The site on this bacterial EVE domain-containing protein posed a problem of mixed chemistry. Methionines and valines spread across strand, loop and helix lay beside a glutamate and a lysine, so a binder had to cover a greasy surface while accommodating charges at its edge. The starting design was a 91-residue helical minibinder. All structures were computed, and each substitution's effect was inferred from a modelled interface rather than measured.

Target: MNYWLVKSEPDKYGWSHFTAQGRAVWDGVRNYQARNNLVAMQVGDQVLFYHSVTNPGVVGLATVVREAYPDPTAPDDPRWRVVELEPVMPLTRPVSLAQIKAEPMLGNIALIKQSRLSVMPIRPDEFELIVKLGMSV

Starting binder: SEELKEKVQSSFIKFYLGLPQGKDEGYEEMKNLLIDTARKPGEVELGFQFLKLIKEVHAKTMAPRVRKILKKLIKEVDKELKKIRKEEKNQ

Predicted starting complex, target first:
Amino acid sequence: MNYWLVKSEPDKYGWSHFTAQGRAVWDGVRNYQARNNLVAMQVGDQVLFYHSVTNPGVVGLATVVREAYPDPTAPDDPRWRVVELEPVMPLTRPVSLAQIKAEPMLGNIALIKQSRLSVMPIRPDEFELIVKLGMSV
Amino acid sequence: SEELKEKVQSSFIKFYLGLPQGKDEGYEEMKNLLIDTARKPGEVELGFQFLKLIKEVHAKTMAPRVRKILKKLIKEVDKELKKIRKEEKNQ
């Protein structure tokens, strides 16, 4: 099982849009590294849903429900792929980018080290810590 | 008790994250950890605090299969925690 983070601008396609839709085709990815990460996803993989730009932070959990296939928004370009995601739940508290940067254990997370990357792998221990921060007792 | 709280929380998160893939193999272990936590001297209220967290997670969970498993866990743990609280009150 693998763990991932995907970025989305909340004004364009936020958590509320995603949950209202119930299932998303994660299309429009045009970066080779991000595309390669989509191709590596397997059904049942766990995904952090990250709001970029406005109030940046992890706001929810999603899961991969369909593995990579050709991006229908680029029908004549075989380079680009999509997966399908479904929401699992919103975090009880969003985990801000500032909180993530404050955690020593998250210091090498791709979210910080590759700030332009929109789809990235997350280590199991990084994923667990972020979820724990978002689900405090 | 902070070490106990951390252990139980981490165990629940791992259990929960496995549920969307149909991995409910740790159901009995998670249930027993919650019950055993509440049986430790002075810790019954910590057990109820975790039950409250799990109810909140259940209320926010969208996947029907995960919701069903959490509802079952809540019901079984609530029953046992109430027994434990009653036993402590009678002593």
């Amino acid at each position: 099982m693998n763990y991932w983070l995907v970025k989305s601008e909340p004004d364009k396609y936020g958590w509320s849009h995603f949950t209202a839709q119930g299932r998303a085709v994660w299309d429009g990815v045009r970066n080779y590294q991000a595309r390669n990460n989509l191709v590596a996803m397997q059904v049942g993989d766990q995904v952090l849903f990250y709001h970029s730009v406005t109030n940046p932070g992890v706001v929810g959990l999603a899961t991969v429900v369909r593995e990579a296939y050709p991006d229908p928004t680029a029908p004549d370009d075989p380079r680009w792929r999509v997966v399908e995601l479904e929401p699992v739940m919103p975090l009880t508290r969003p985990v801000s980018l500032a909180q993530i940067k404050a955690e020593p254990m998250l210091g090498n997370i791709a979210l910080i080290k590759q700030s332009r990357l929109s789809v990235m792998p997350i280590r199991p221990d990084e994923f667990e810590l972020i979820v724990k921060l978002g689900m405090s007792v | 008790s902070e070490e106990l709280k951390e252990k139980v929380q981490s165990s629940f998160i791992k259990f929960y994250l496995g549920l969307p893939q149909g991995k409910d193999e740790g159901y009995e272990e998670m249930k027993n950890l919650l019950i055993d936590t509440a049986r430790k001297p002075g810790e019954v209220e910590l057990g109820f605090q975790f039950l409250k967290l799990i109810k909140e997670v259940h209320a926010k969970t969208m996947a029907p299969r995960v919701r069903k498993i959490l509802k079952k866990l809540i019901k079984e743990v609530d029953k046992e925690l109430k027994k434990i609280r009653k036993e402590e009150k009678n002593q």

Each variant was made from the best design so far, the incumbent, and replaced it only if predicted to be better.

Round 1 made Q21I in binder helix 1, where the glutamine touched target M1 and hydrogen-bonded to the G44 backbone. The substitution was predicted to be harmless. Isoleucine lost the bond but stayed against both residues, suggesting that the bond contributed little.

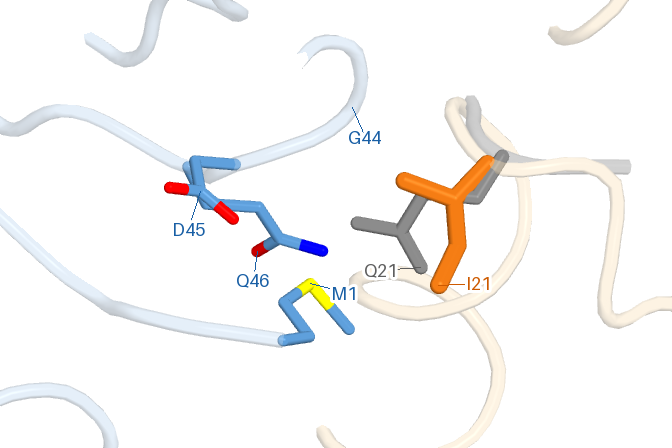
Q21I beside target M1 and G44, with the old side chain gray, the new one orange and target residues blue. The close-ups each come from a single predicted structure, whose polar contacts are dashed; the text counts only contacts that most of the models share.

Round 2 combined E6D+Q9L in helix 1. Binder E6 formed a salt bridge with target K132, while Q9 lay against that lysine and hydrogen-bonded to the target's M135 backbone. Predicted to be very helpful, the pair gave a new incumbent. Aspartate kept the bridge, leucine rested on K132, binder S10 gained hydrogen bonds to target E128 and K132, and binder V57 met target M89. Leucine may have suited the lysine's aliphatic stem, but neither substitution could be credited alone.

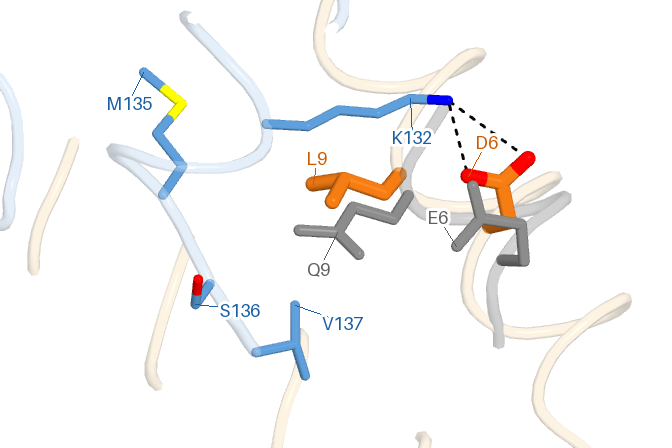
E6D+Q9L near target K132, M135 and V137.

Round 3 tried T61V at a binder loop residue that only grazed target V88 and M89. This was predicted to be harmful. Valine settled against M89, but binder K60 left that methionine and S10 lost its bond to target E128, perhaps a poor exchange.

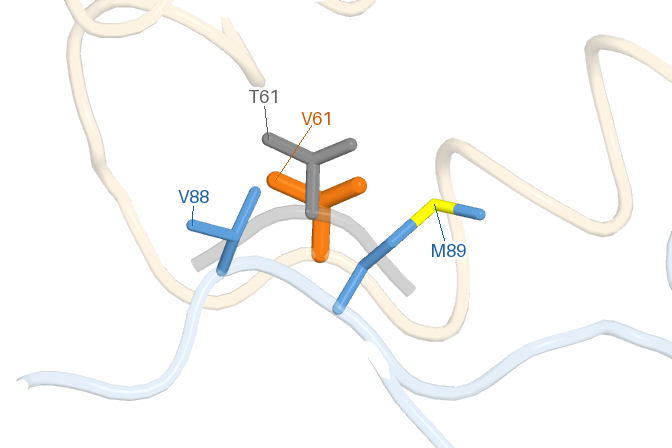
T61V beside target V88 and M89.

In round 4, I13N replaced a helix 1 isoleucine seated on target V131 and K132. It was predicted to be severely harmful, and the binder could no longer be placed reliably. A polar amide probably fitted this nonpolar seat badly.

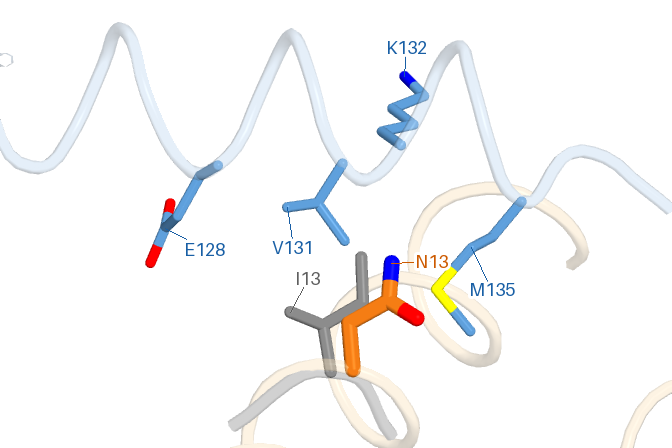
I13N among target E128, V131, K132 and M135.

Round 5 made K14L in helix 1, where the lysine brushed target E128. The prediction was harmful. Leucine found no lasting partner, and losing a positive charge near the glutamate may have mattered despite the tenuous contact.

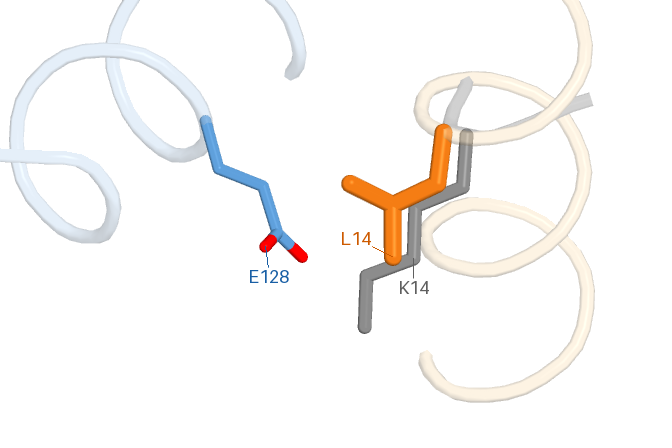
K14L near target E128.

Round 6 put L9Y at the leucine resting on target K132, a change predicted to be very harmful. Tyrosine hydrogen-bonded to the target backbone at K132 and M135, but binder K5, S10 and I13 lost contact with target V137, E128 and K132, respectively. The large ring probably disturbed the seating of the helix.

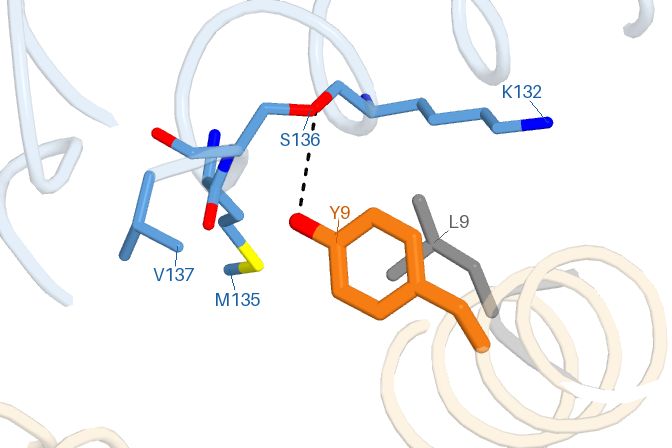
L9Y beside target K132, M135 and V137.

Round 7 brought I13W+V57Y. Binder I13 lay on target V131 and K132, and V57, in helix 3, on target M89 and M135. Together the substitutions were predicted to be strongly harmful. No dependable binding arrangement emerged; crowding was plausible, though either ring could have been responsible.

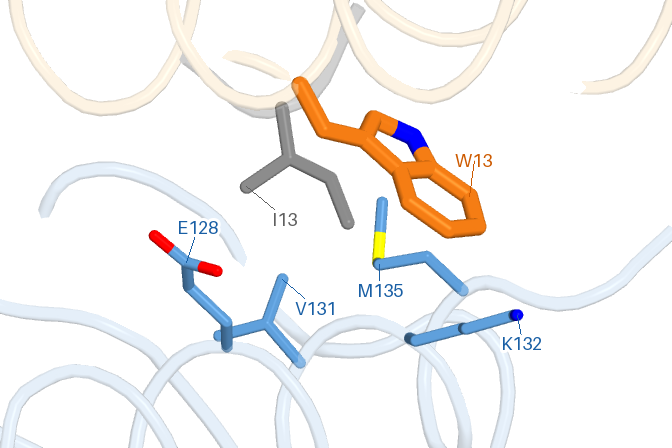
I13W near target V131, K132 and M135.

In round 8, M62K changed a loop methionine that touched target T19 and P87 and bonded backbone to backbone with V88. It came out as harmless in the prediction. Lysine instead hydrogen-bonded to the T19 backbone, which may have offset the lost packing.

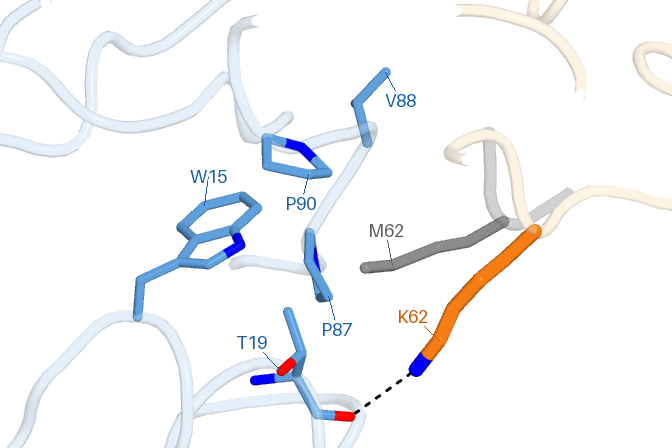
M62K near target T19, P87 and V88.

Round 9 made P20L in helix 1, where the incumbent's proline had no consistent target contact. The substitution was predicted to be very helpful and was carried forward. Leucine reached target V88, binder K14 engaged target E128, and binder Q21 bonded to target Y3, although binder Y16 left V88 and S10 released E128. Both the added nonpolar surface and the removal of a helix-straining proline could have contributed.

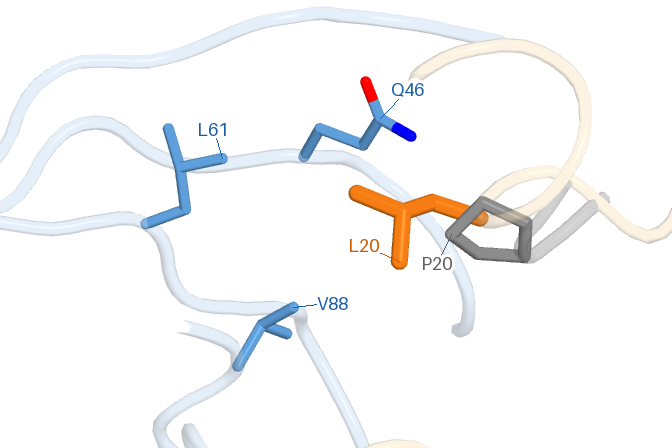
P20L near target Q46, L61 and V88, with the old binder superimposed on the new pose.

Round 10 tested K14R at the lysine now salt-bridged to target E128. This exchange was predicted to be harmless. Arginine preserved both packing and bridge, so either positive side chain seemed adequate.

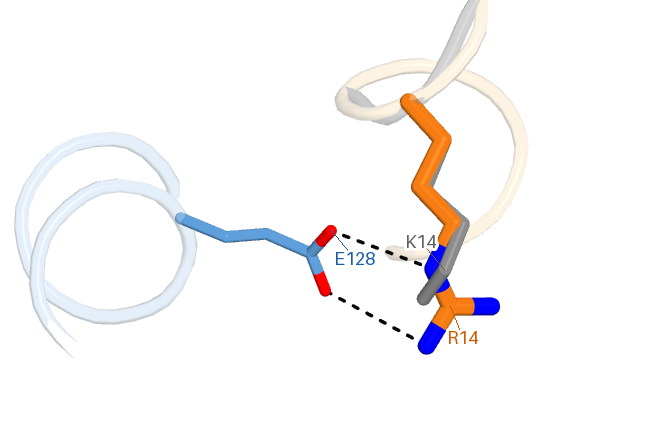
K14R beside target E128.

Round 11 introduced V57S where the helix 3 valine sat against target M89 and M135. It was predicted to be very harmful. Serine scarcely reached either methionine, and was presumably too small and polar to cover them.

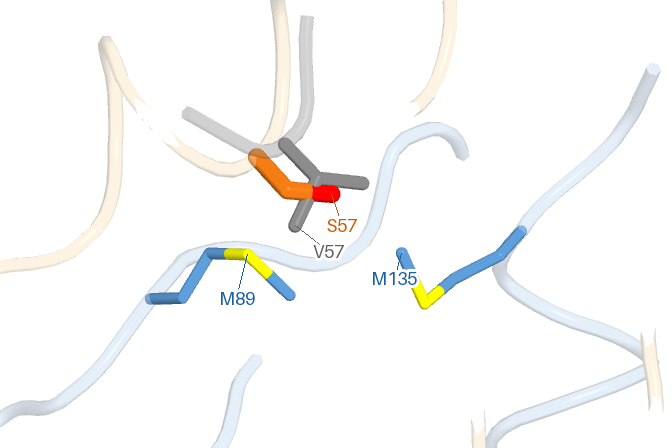
V57S near target M89 and M135.

Round 12 removed the same methionine-facing side chain with V57G. This too was predicted to be strongly harmful. Glycine only skimmed target M89, and binder contacts with target Y3, V88 and T92 fell away. As with serine, lost nonpolar filling was the likely cause, perhaps compounded by a looser helix.

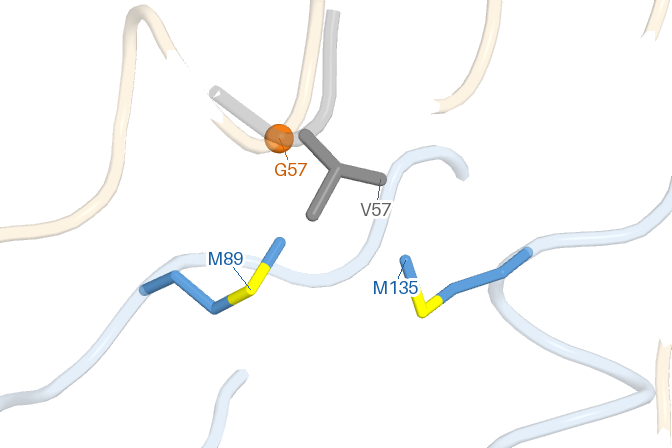
V57G near target M89 and M135.

In round 13, L17Q altered a helix 1 leucine that lay on target F127 and E128, its backbone bonded to target Q46. The predicted effect was harmful. Glutamine kept that bond but leaned on Q46, leaving F127 and E128, which suggested that nonpolar contact there mattered.

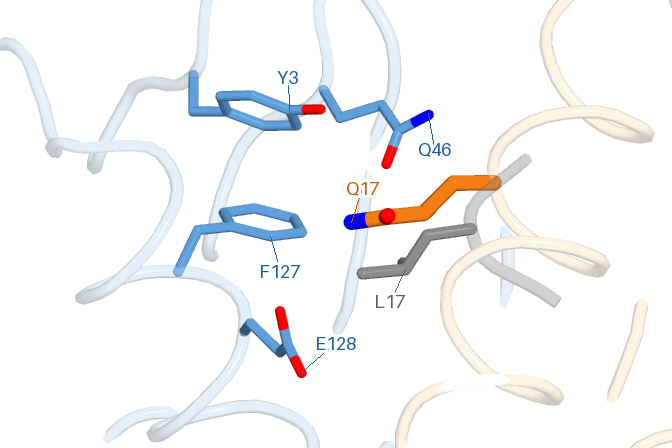
L17Q among target Q46, F127 and E128.

Round 14 paired Y16Q+L17K in helix 1, where the tyrosine covered target M89 and M135 and the leucine covered F127 and E128. The combination was predicted to be severely harmful, leaving the binder's position uncertain. Making adjacent packing residues polar probably removed too much hydrophobic surface, though their shares could not be separated.

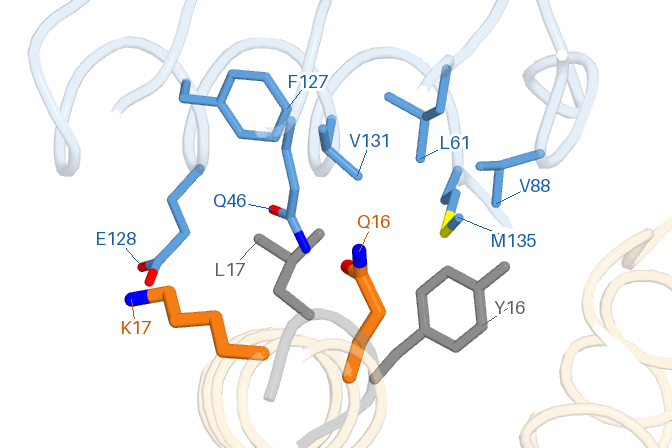
Y16Q+L17K near target F127, E128 and M135, with the variant superimposed on the earlier pose.

Round 15 trimmed the isoleucine touching target V131, K132 and M135 with I13V. Predicted to be helpful, it entered the incumbent. Valine held V131 and K132, while binder F12 took over the contact with M135. A slightly smaller nonpolar residue may have let the helix settle more comfortably.

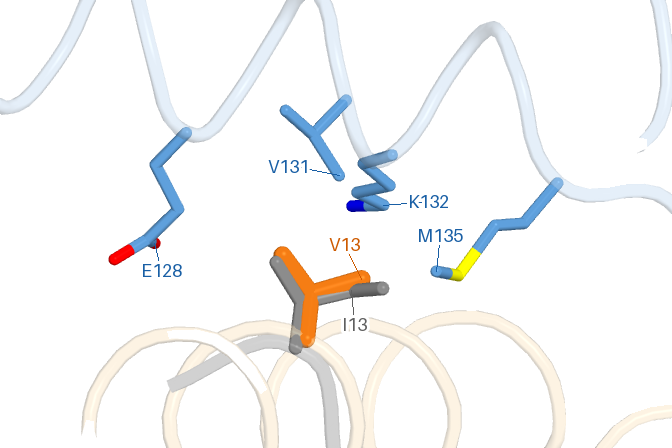
I13V beside target V131, K132 and M135.

Round 16 made D6G at the aspartate salt-bridged to target K132. The change was predicted to be harmless. The glycine backbone hydrogen-bonded to that lysine instead, so the bridge appeared dispensable.

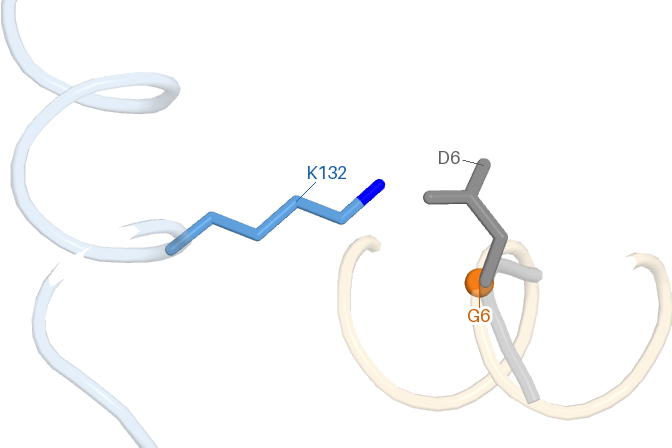
D6G beside target K132.

Round 17 revisited Q21I, with the glutamine now touching target M1 and bonded to Y3. Again it was predicted to be harmless. Isoleucine lay against target M1 and Q46, and packing apparently served as well as the hydrogen bond.

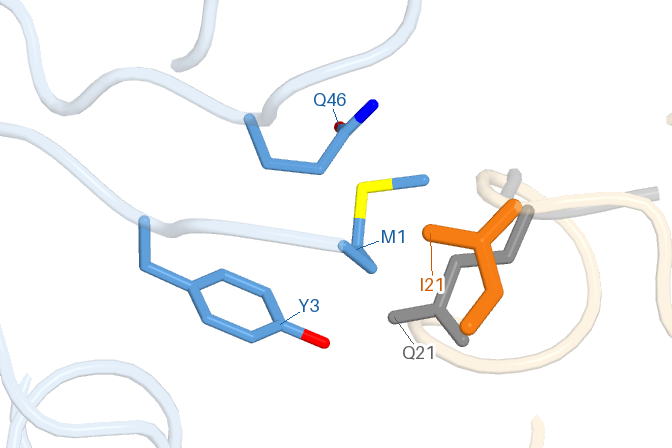
Q21I near target M1, Y3 and Q46.

Round 18 combined L9Q+A63K. The leucine contacted target K132 and V137, while the loop alanine had no regular partner. The pair was predicted to be harmless. Glutamine bonded to the target backbone at K132 and M135, and lysine reached target V88. Either glutamine was as suitable as leucine here, or the lysine masked a loss.

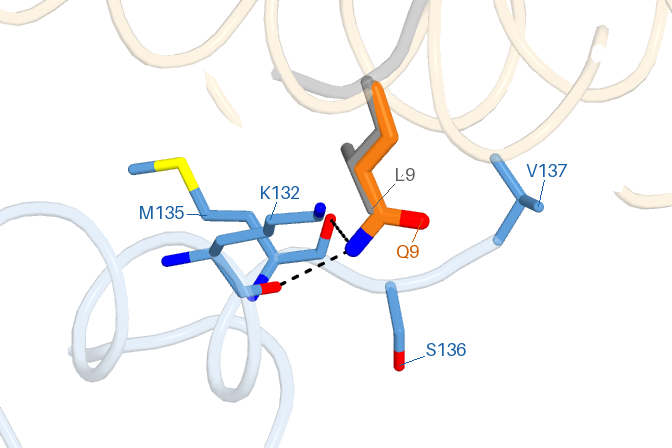
L9Q near target K132, M135 and S136.

Round 19 placed L17R at the leucine on target F127 and E128. It was predicted to be very harmful, even though arginine touched target Y3 and F127 and formed a salt bridge with E128. Those contacts did not explain the result. As with glutamine, the cost may have come from partly burying a polar group.

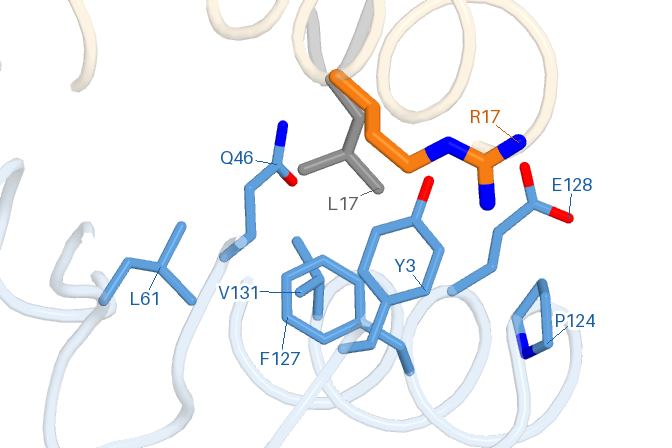
L17R among target Y3, Q46, F127 and E128.

The best design overall was the incumbent from round 15, carrying E6D+Q9L+I13V+P20L. It was predicted to be far better than the start, with a confidently modelled interface.

Final binder: SEELKDKVLSSFVKFYLGLLQGKDEGYEEMKNLLIDTARKPGEVELGFQFLKLIKEVHAKTMAPRVRKILKKLIKEVDKELKKIRKEEKNQ

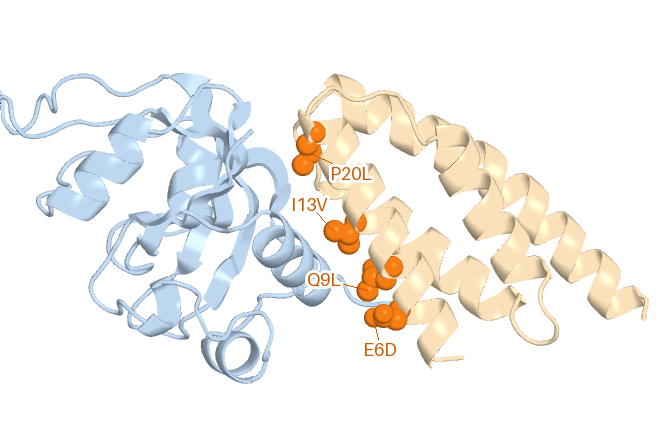
The final complex, with the target pale blue, the binder pale orange and side chains differing from the start as orange spheres.

The predictions favored a binder whose helices 1 and 3 presented well-fitted nonpolar side chains. That meant valine at binder position 13 against target V131 and K132, leucine at 17 against F127, leucine rather than proline at 20 against V88, and valine at 57 against M89 and M135. Binder Y16 also covered those methionines, though it was never varied alone. At the edge, a positive residue at 14 was preferred opposite target E128, and threonine fared better than valine at 61. Binder positions 6, 21 and 62 tolerated quite different chemistry, and 9 accepted leucine or, alongside A63K, glutamine.

The predictions disfavored polar replacements at 13, 17 and 57, glycine at 57, tyrosine at 9, and large rings at 13 and 57 together. Extra hydrogen bonds or a salt bridge did not appear to compensate for a side chain whose size or polarity fitted its place poorly.